# Designing a minibinder against a formylmethanofuran dehydrogenase subunit E domain

The target is the formylmethanofuran dehydrogenase subunit E domain-containing protein from a Coatesbacteria bacterium; the sequence shown may be one domain of it. All structures and binding outcomes described here are computed predictions, and none comes from a measurement.

Target sequence: MKWQRIPVDDIQVVYKRAVGFHGHSGPYLALGVVVGLYGLKKIGSTGYSGIEVVVRCRGNTPDTCFIDGLQVATGCTMGKRNLTWREGDGLSAEFRSGDKHIKFRVIDEYEEMAKNCPDYESGLEIVEEILNTSPEEIVEVIN

The site combines helices and loops. Target residues E109, E112, E125, E128 and E129 give it a strongly acidic stretch, with M113 and I126 offering nonpolar surface among them. N132 and T133 lie at one edge. Nearby, C117, P118 and D119 form a loop, and H22, H24, T61, P62 and C65 line another region. Target residues R58 and K115 add local positive charge.

The binder is a 68-residue minibinder. In its starting model, helix 1 lies along the acidic stretch and reaches the P118 loop, while helix 2 covers the region around P62 and K115. This is the first parent sequence.

Starting binder sequence: PPPPIKDMSPEERRRRRREMLERNKRTFERQSAALVERARRSGEARGKTPEEAREDAAREVNRNAYYA

The predicted pose of the binder on its target:
């Protein structure tokens, strides 16, 4: 079987796809894309198949927009049953491919930006910051 | 208009980020405080601790920012 490949080095292309899927831009969507692409790079995957993702976030909008970002960025989906959501505080994702296993979280500062966003225009500014910041400054490995 | 974020120096990026965060914090706190006071006047805060009322207001401000 021949799968497409996530362009893991081009966050702007991937984010445009995420907005197209999701219907609008926002910080939780952007954080989902960052975590998704970073996770693919760290586990050595080009997405879609051969990888599973478990996402954790609070079960309310807008937090759950993080899930949409992860789905688009990784090609792991509820429909293919290789992405699942679990209730929990924070924003985190666990990646598994074969025997490889790694877990990430969004650091508190960036979660606070999204959680304390006061309006849509401020959200667009936050998205611009997220997409132009090195993922190592946004995401940390946890166990 | 300011230069694209990709063309900013690291120093300009830090200043822009700091200014954005300070503005957003002030706006968010103002909106949250207004919702806490509205809930108090209407009786909707009955049975809540002050902390619970502030948390509920913060969630509402945040939800409105995405869906208002």
């Amino acid at each position: 079987m021949k799968w497409q490949r996530i362009p893991v080095d081009d966050i702007q292309v991937v984010y445009k796809r995420a907005v197209g899927f999701h219907g609008h831009s926002g910080p939780y969507l952007a954080l989902g894309v960052v975590v998704g692409l970073y996770g693919l790079k760290k586990i050595g995957s080009t997405g879609y198949s051969g990888i599973e993702v478990v996402v954790r976030c609070r079960g309310n909008t807008p937090d759950t927009c993080f899930i949409d970002g992860l789905q688009v960025a990784t090609g792991c989906t509820m429909g293919k049953r290789n992405l699942t959501w679990r209730e929990g505080d924070g924003l985190s994702a666990e990646f598994r491919s074969g025997d490889k296993h790694i877990k990430f979280r969004v650091i508190d500062e960036y979660e606070e930006m999204a959680k304390n966003c006061p309006d849509y225009e401020s959200g667009l500014e936050i998205v611009e910051e997220i997409l132009n910041t090195s993922p190592e400054e946004i995401v940390e490995v946890i166990n | 208009p300011p230069p694209p974020i990709k063309d900013m120096s690291p120093e300009e990026r830090r200043r822009r980020r700091r200014e954005m965060l300070e503005r957003n914090k002030r706006t968010f706190e103002r909106q949250s405080a207004a919702l806490v006071e509205r809930a108090r006047r209407s009786g909707e805060a009955r049975g809540k601790t002050p902390e619970e009322a502030r948390e509920d207001a913060a969630r509402e401000v945040n939800r409105n920012a995405y869906y208002a």

Each variant below is compared with the parent sequence current at that point. A mutation is carried forward only when the text says so.

Variant 1 combines R13→Y + Q31→Y + Y66→L. In the parent, R13 on helix 1 forms a salt bridge with target E129 and hydrogen bonds with T133 and the backbone of N132. Q31, near the end of that helix, only grazes P118. On helix 2, Y66 rests against P27, Y28 and P62 and hydrogen-bonds to the backbone of A114. The variant is thought to leave this binder far less able to bind the target, so the parent sequence stays. The model does not settle on a trustworthy arrangement, so no new contacts can be read. Loss of R13's positive charge beside E129 may contribute, but the three mutations cannot be separated.

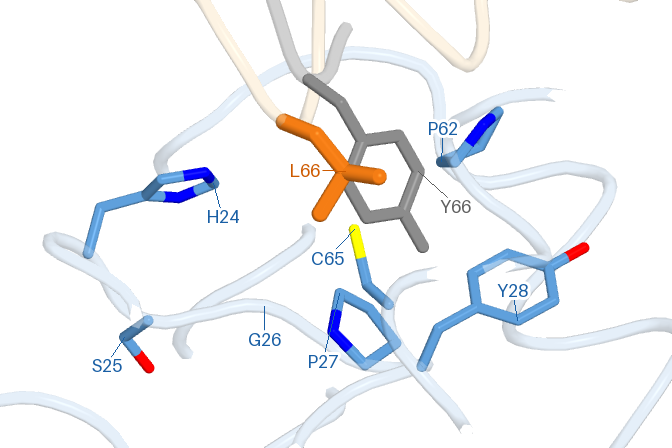
Close-up of Y66→L, with target residues H24, S25, G26, P27, Y28, P62 and C65. In every panel, a dashed line is a polar contact in that particular model; the discussion ignores those that don't recur across predictions.

Variant 2 carries R16→Y + Y66→N. R16, on helix 1, forms salt bridges with target E128 and E129; Y66 has the contacts just described. In this binder, the pair is predicted to reduce binding, and the parent sequence is kept. Y16 now hydrogen-bonds to E125 and lies against E125 and E129, while N66 hydrogen-bonds to T61. The binder also shifts, and R13 loses its salt bridge with E129. A likely reason is that tyrosine, being uncharged, cannot replace arginine's attraction to the glutamates, though Y66→N may share the blame.

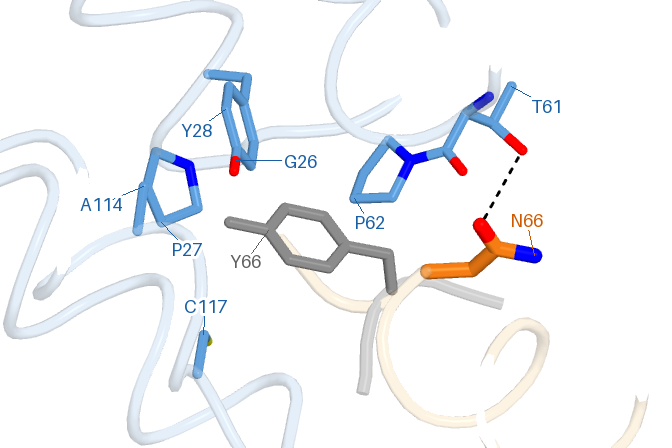
Close-up of Y66→N, with target residues G26, P27, Y28, T61, P62, A114 and C117.

Variant 3 joins R17→F + N62→Q + Y67→R. R17 on helix 1 pairs with target E109 and also lies against M113 and E129. On helix 2, N62 hydrogen-bonds to the backbone of A114 and K115, and Y67 touches T61 and P62. Together, these mutations are predicted to have about no effect on binding, and none is adopted. F17 covers E109, Y110, M113 and E129; Q62 keeps the K115 backbone bond and meets P62; R67 finds no lasting partner. Phenylalanine's nonpolar contact with M113 may help offset the lost charge at 17.

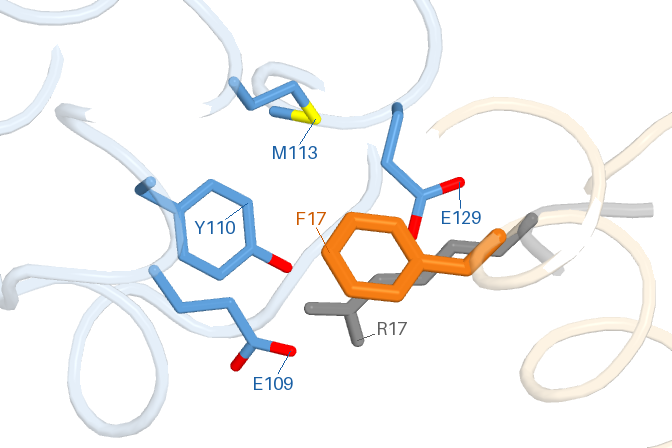
Close-up of R17→F, with target residues E109, Y110, M113 and E129.

Variant 4 returns to the same parent with R16→Y + Y66→I. The residues replaced are again the arginine paired with target E128 and E129 and the tyrosine beside P27, Y28 and P62. With this pair, the modelled binder holds the target less firmly, and the parent sequence is unchanged. Y16 again reaches E125 and E129, but I66 has only slight contact with H24. The binder shifts, and N62 loses its hydrogen bonds to the backbone of A114 and K115. Isoleucine cannot make the side-chain hydrogen bond that tyrosine made, which may add to the cost of losing R16's charge.

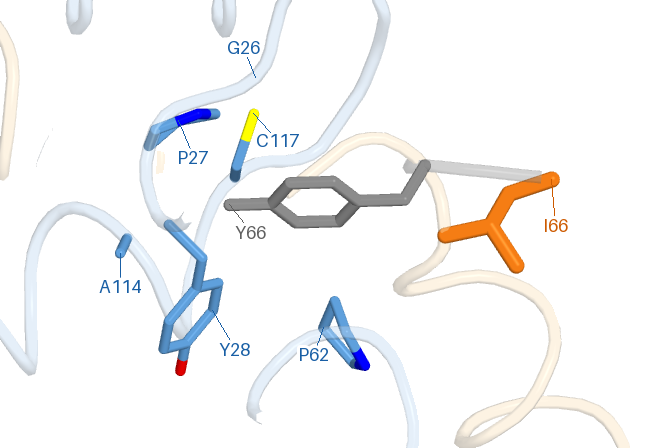
Close-up of Y66→I, with target residues G26, P27, Y28, P62, A114 and C117.

Variant 5 tests R16→I + F28→Y. R16 still pairs with target E128 and E129, while F28, farther along helix 1, presses on N116, C117 and P118. With both mutations on the binder, predicted binding is far down versus the parent sequence, which therefore remains. I16 has no stable contact, and Y28 keeps only N116. Isoleucine has no charge to offer the glutamates, and the added hydroxyl may suit the C117 and P118 surface poorly. The pair does not show which change matters more.

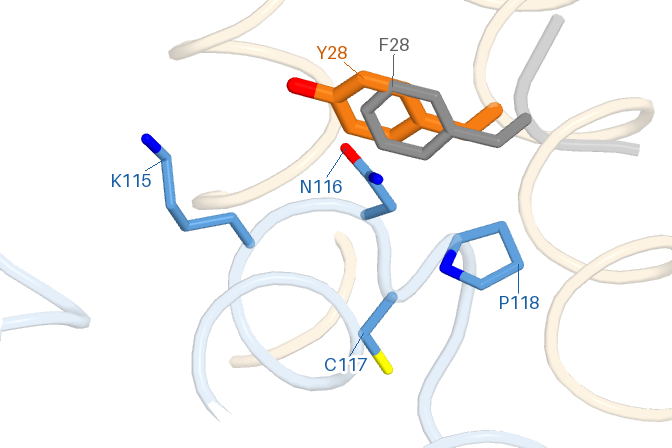
Close-up of F28→Y, with target residues K115, N116, C117 and P118.

Variant 6 makes L21→M + N62→R. L21 on helix 1 rests on target M113, and N62 on helix 2 hydrogen-bonds to the backbone of A114 and K115. The variant's predicted affinity for the target increases, and both mutations are carried forward into a new parent sequence. M21 touches E109 as well as M113. R62 lies against P62 and K115 and keeps a hydrogen bond to the K115 backbone, although its positive charge sits near that of R58. Broader side-chain contact may outweigh that repulsion, but the gain belongs to the pair.

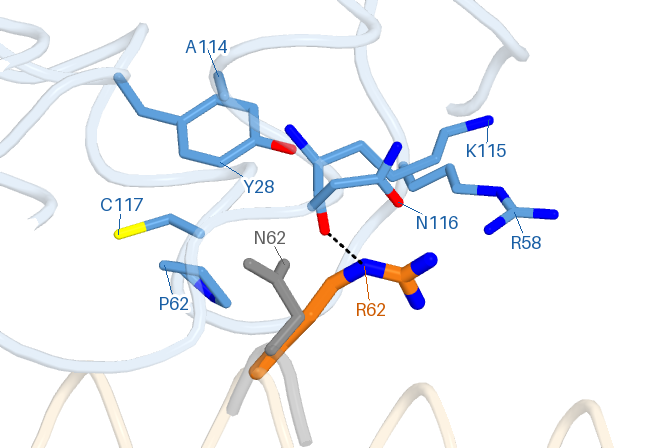
Close-up of N62→R, with target residues Y28, R58, P62, A114, K115, N116 and C117.

Variant 7 adds R13→Q + N24→K to this new parent. R13 holds target E129, T133 and the N132 backbone, and N24 on helix 1 touches P118 and hydrogen-bonds to S122. The variant is thought to leave this binder far less able to bind the target, so neither mutation is kept. Q13 has no lasting contact. K24 gains a salt bridge with E125 and touches P118, S122 and I126, yet R23 loses its own bridge to E125 and R16 loses one to E128. The new charge at 24 thus appears to replace existing pairing, while neutral Q13 gives up the attraction to E129.

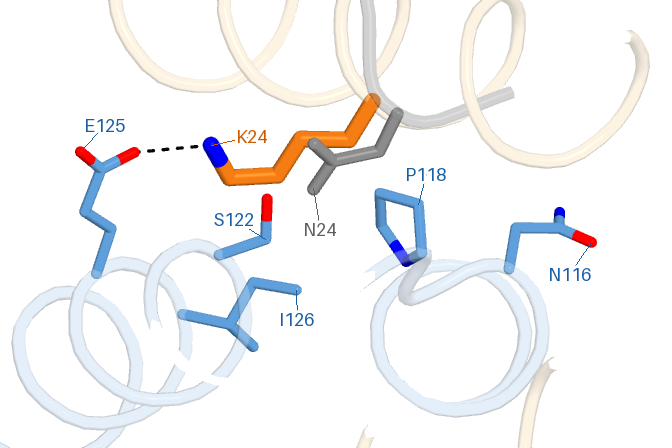
Close-up of N24→K, with target residues N116, P118, S122, E125 and I126.

Variant 8 carries R13→K + M21→K. R13 has the same salt bridge and hydrogen bonds as before, and M21 lies against target E109 and M113. In this binder, the two lysines are predicted to leave binding about unaltered, and the parent sequence stays. K13 has only light contact with N132, whereas K21 still covers E109 and M113 and adds a salt bridge with E109. Retaining positive charge in this acidic region may explain the tolerance, even though K13 shows no direct salt bridge.

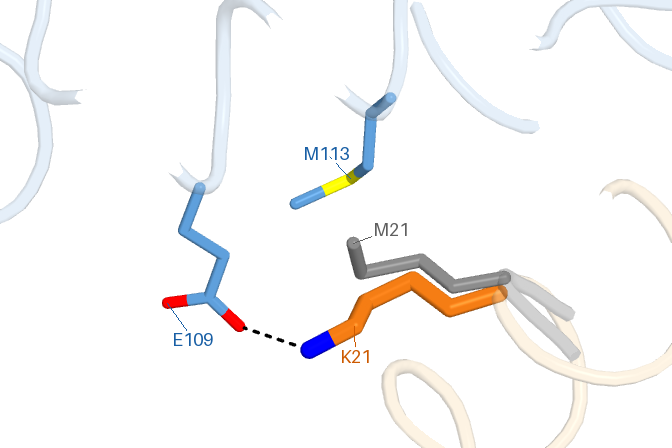
Close-up of M21→K, with target residues E109 and M113.

Variant 9 pairs R16→Y with R62→Q. R16 bridges target E128 and E129; R62 touches P62 and K115, bonds to the K115 backbone and sits near R58. The pair is predicted to have about no effect on binding, and neither mutation is carried forward. Y16 hydrogen-bonds to E125, and Q62 keeps both P62 and the K115 backbone bond. Removing the like charge near R58 may help balance the loss of R16's salt bridges, but the pair alone cannot establish this.

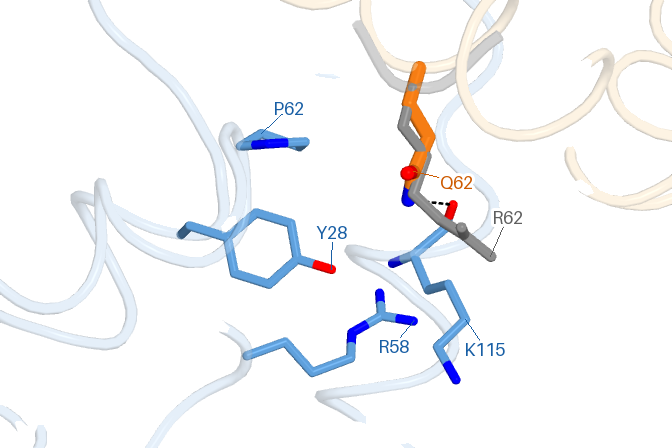
Close-up of R62→Q, with target residues Y28, R58, P62 and K115.

Variant 10 makes P3→K + I5→L + Q31→L. P3, in the leading loop, has no stable target contact. I5, in the same loop, lies against target E128 and N132, and Q31 only skims P118. With these mutations, the modelled binder holds the target more firmly, and all three join the parent sequence. K3 still touches nothing steadily, L5 meets the same two residues, and L31 now rests on P118. R16 also gains a salt bridge with E125. Nonpolar leucine probably suits the proline better than polar glutamine does, although the three effects are not separated.

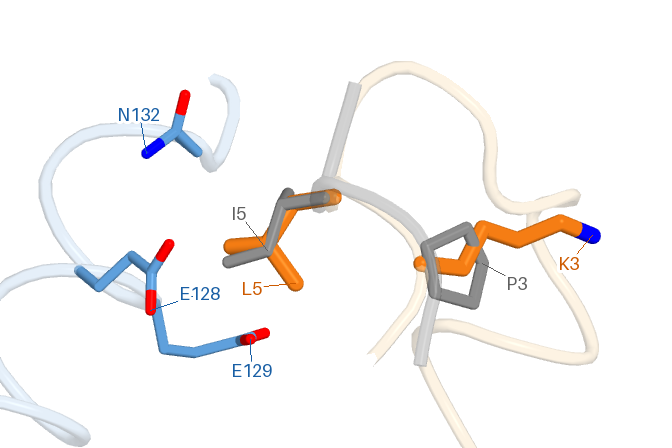
Close-up of P3→K and I5→L, with target residues E128, E129 and N132.

Variant 11 applies T27→A + R59→Q to the updated parent. T27 on helix 1 touches target P118, and R59 on helix 2 has no stable contact. With both on the binder, predicted binding is about flat versus the parent sequence, which is retained. A27 still meets P118. Q59 touches N60 and hydrogen-bonds to D63 and the T61 backbone, but these added contacts bring no predicted gain. Contacts alone do not explain why.

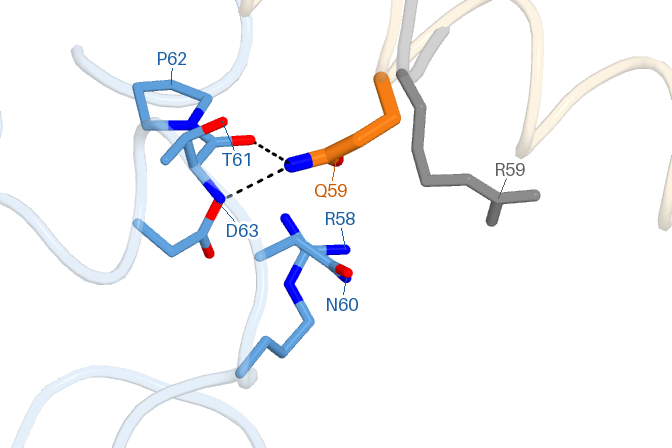
Close-up of R59→Q, with target residues R58, N60, T61, P62 and D63.

Variant 12 combines N24→L + A65→E. N24 lies against target P118, and A65 on helix 2 sits against D119. The variant's predicted affinity for the target decreases sharply, and the parent sequence stays. L24 touches P118 and I126, while E65 reaches C117, P118 and D119. R62 loses its hydrogen bond to the K115 backbone. Placing a negative glutamate beside negative D119 is a plausible cause, but N24→L cannot be excluded.

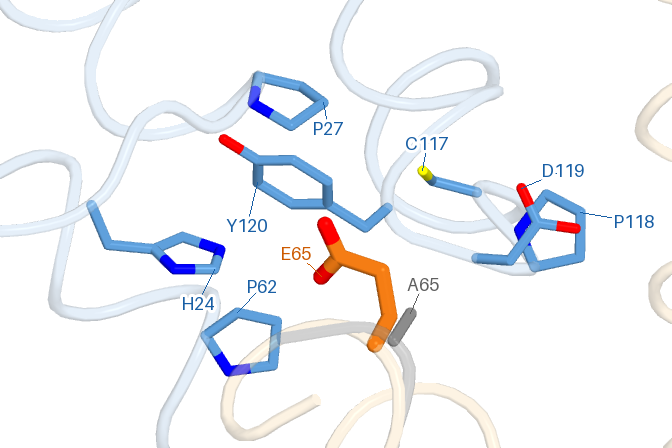
Close-up of A65→E, with target residues H24, P27, P62, C117, P118, D119 and Y120.

Variant 13 brings together T27→A + Y66→N + A68→E. T27 touches target P118. In the current parent, Y66 hydrogen-bonds to H22 and lies against H22, H24, T61, P62 and C65, while A68 in the tail grazes Y120. The variant is thought to leave this binder about as able to bind the target, and no mutation is adopted. A27 keeps P118, N66 touches P62 and makes a hydrogen bond to H24 through its own backbone, and E68 has no lasting contact. The broad contact made by Y66 therefore seems less important than its size suggests.

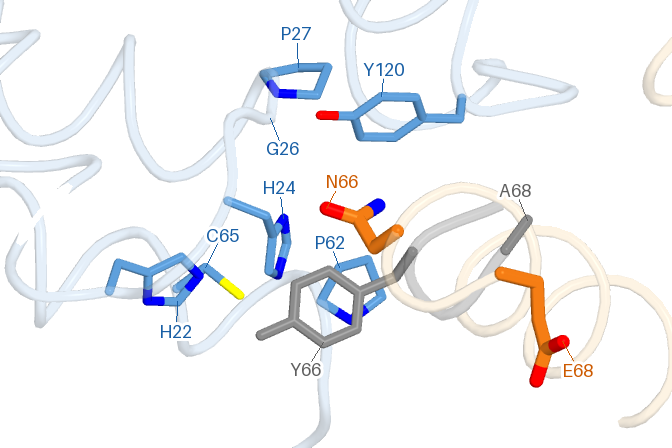
Close-up of Y66→N and A68→E, with target residues H22, H24, G26, P27, P62, C65 and Y120.

Variant 14 has Y66→T + A68→I, replacing the same broad tyrosine contact and the alanine near target Y120. In this binder, the pair is predicted to leave binding about unaltered, and the parent sequence remains. T66 touches only H24, while I68 lies against Y120. A65 also gains a backbone-to-backbone hydrogen bond with Y120. Nonpolar contact from isoleucine may compensate for some of what the smaller threonine gives up.

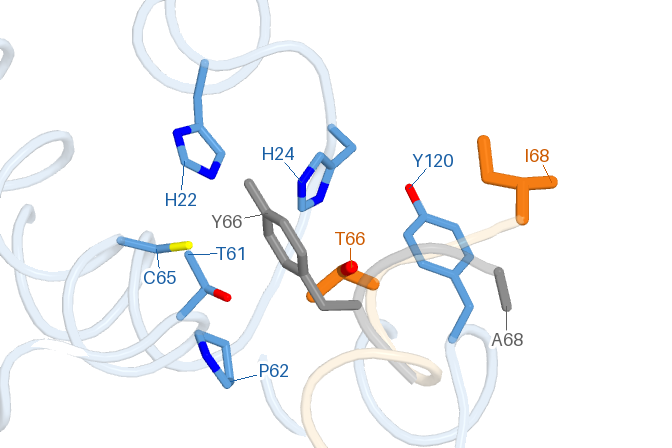
Close-up of Y66→T and A68→I, with target residues H22, H24, T61, P62, C65 and Y120.

Variant 15 introduces F28→Y + R62→E. F28 presses on target N116 and P118; R62 contacts P62 and K115, including the K115 backbone, despite the nearby positive charges. The pair is predicted to weaken binding greatly, so neither mutation is kept. Y28 retains N116 but not P118, and E62 has only faint contact with R58. L31 and A65 also lose their contacts with P118 and D119. The opposite charge at 62 does not produce a salt bridge, and the more polar ring at 28 may again be a poor match for P118.

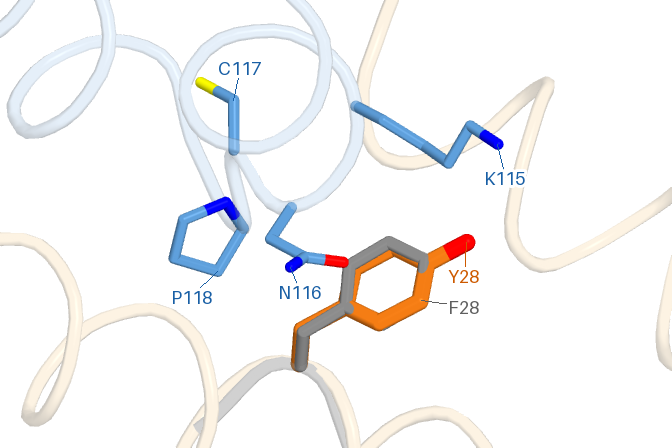
Close-up of F28→Y, with target residues K115, N116, C117 and P118.

Variant 16 carries Y66→A + A68→E. Y66 still covers target H22, H24, T61, P62 and C65, and A68 skims Y120. With this pair, the modelled binder holds the target about as firmly, and the parent sequence does not change. A66 touches P62 and its backbone hydrogen-bonds to H24. E68 finds no stable partner, while neighbouring Y67 gains contact with H24. That gain may partly cover for the lost aromatic ring.

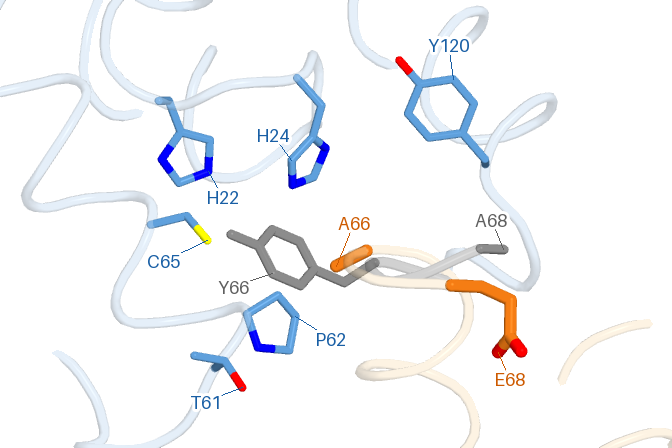
Close-up of Y66→A and A68→E, with target residues H22, H24, T61, P62, C65 and Y120.

Variant 17 tests R13→N + M21→H. R13 bonds to target E129, T133 and the N132 backbone, and M21 touches E109 and M113. With both on the binder, predicted binding is far down versus the parent sequence, which is kept. N13 scarcely meets E129, and H21 contacts E112 and M113. R16 also loses its salt bridge with E128. Short, neutral asparagine cannot supply arginine's charge, a likely reason for the decline, though M21→H may contribute.

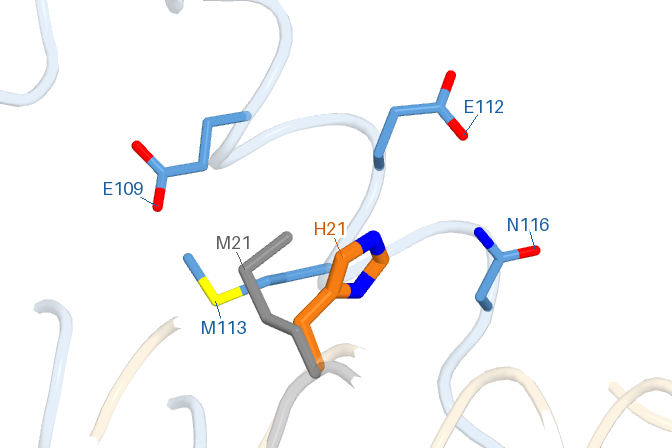
Close-up of M21→H, with target residues E109, E112, M113 and N116.

Variant 18 changes two helix 1 arginines, R13→E + R23→L. R13 pairs with target E129, and R23 forms a salt bridge with E125. The variant's affinity for the target is expected to fall sharply, and the parent sequence stays. The predicted arrangement is too uncertain to assign replacement contacts. Glutamate would put negative charge near E129, and leucine would remove the positive partner of E125, so both mutations are plausible contributors.

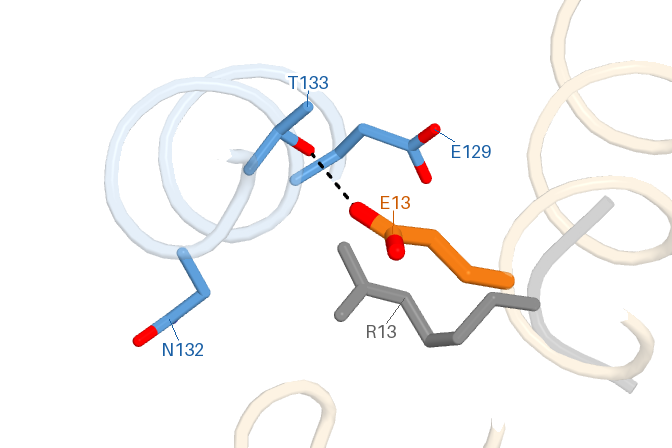
Close-up of R13→E, with target residues E129, N132 and T133.

Variant 19 joins R17→K + T27→I + V61→Y. R17 pairs with target E109 and E129 and touches M113, T27 lies against P118, and V61 on helix 2 grazes C117 and P118. The variant is thought to leave this binder far less able to bind the target, and all three mutations are dropped. K17 keeps the E109 salt bridge and its contact with M113, I27 still meets P118, and Y61 hydrogen-bonds to the P118 backbone. L31, however, loses P118. The bulkier residues at 27 and 61 may disturb this crowded area, but the contacts do not settle which mutation is responsible.

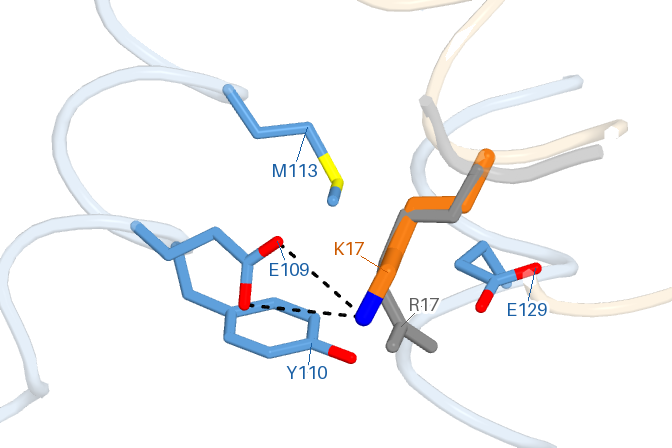
Close-up of R17→K, with target residues E109, Y110, M113 and E129.

The overall best is therefore the parent sequence established by variant 10. It carries P3→K, I5→L, L21→M, Q31→L and N62→R, and is predicted to bind far better than the starting design.

Final binder sequence: PPKPLKDMSPEERRRRRREMMERNKRTFERLSAALVERARRSGEARGKTPEEAREDAAREVRRNAYYA

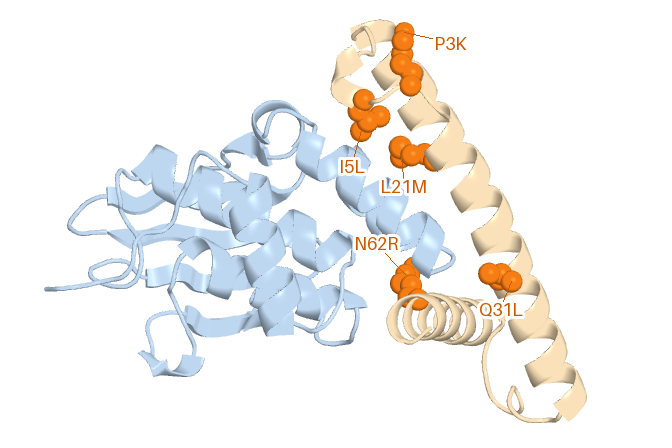
The whole final complex, with the target pale blue, the binder pale orange and the side chains that differ from the start shown as orange spheres.

What this target wants from a binder, according to the predictions, is first a positively charged face on helix 1. Position 13 is the clearest case: lysine is tolerated in place of arginine, whereas tyrosine, glutamine, asparagine and glutamate all appear in much weaker variants, always with other mutations. Position 16 favors arginine near E125, E128 and E129, but tyrosine is tolerated alongside R62→Q. At 17, arginine serves well, and phenylalanine can be accommodated. R23 pairs with E125, though its separate value is unresolved.

Near P118, the predictions favor nonpolar contact: phenylalanine at 28 and leucine at 31. Both variants with tyrosine at 28 fall far behind, although each has a second mutation. Alanine suffices at 27. Position 21 accepts methionine or lysine beside E109 and M113, while histidine remains doubtful.

On helix 2, position 62 favors a side chain that reaches P62 and the K115 backbone. Arginine does this, and glutamine can too; glutamate is best avoided near K115 unless tested alone. A small residue at 65 looks safer than a negative one beside D119. Position 66 is more forgiving in the later parent, where asparagine, threonine and alanine all hold predicted binding about level. The broad lesson is to match the acidic stretch with positive charge, keep the P118 contact nonpolar, and avoid adding negative charge near E129 or D119.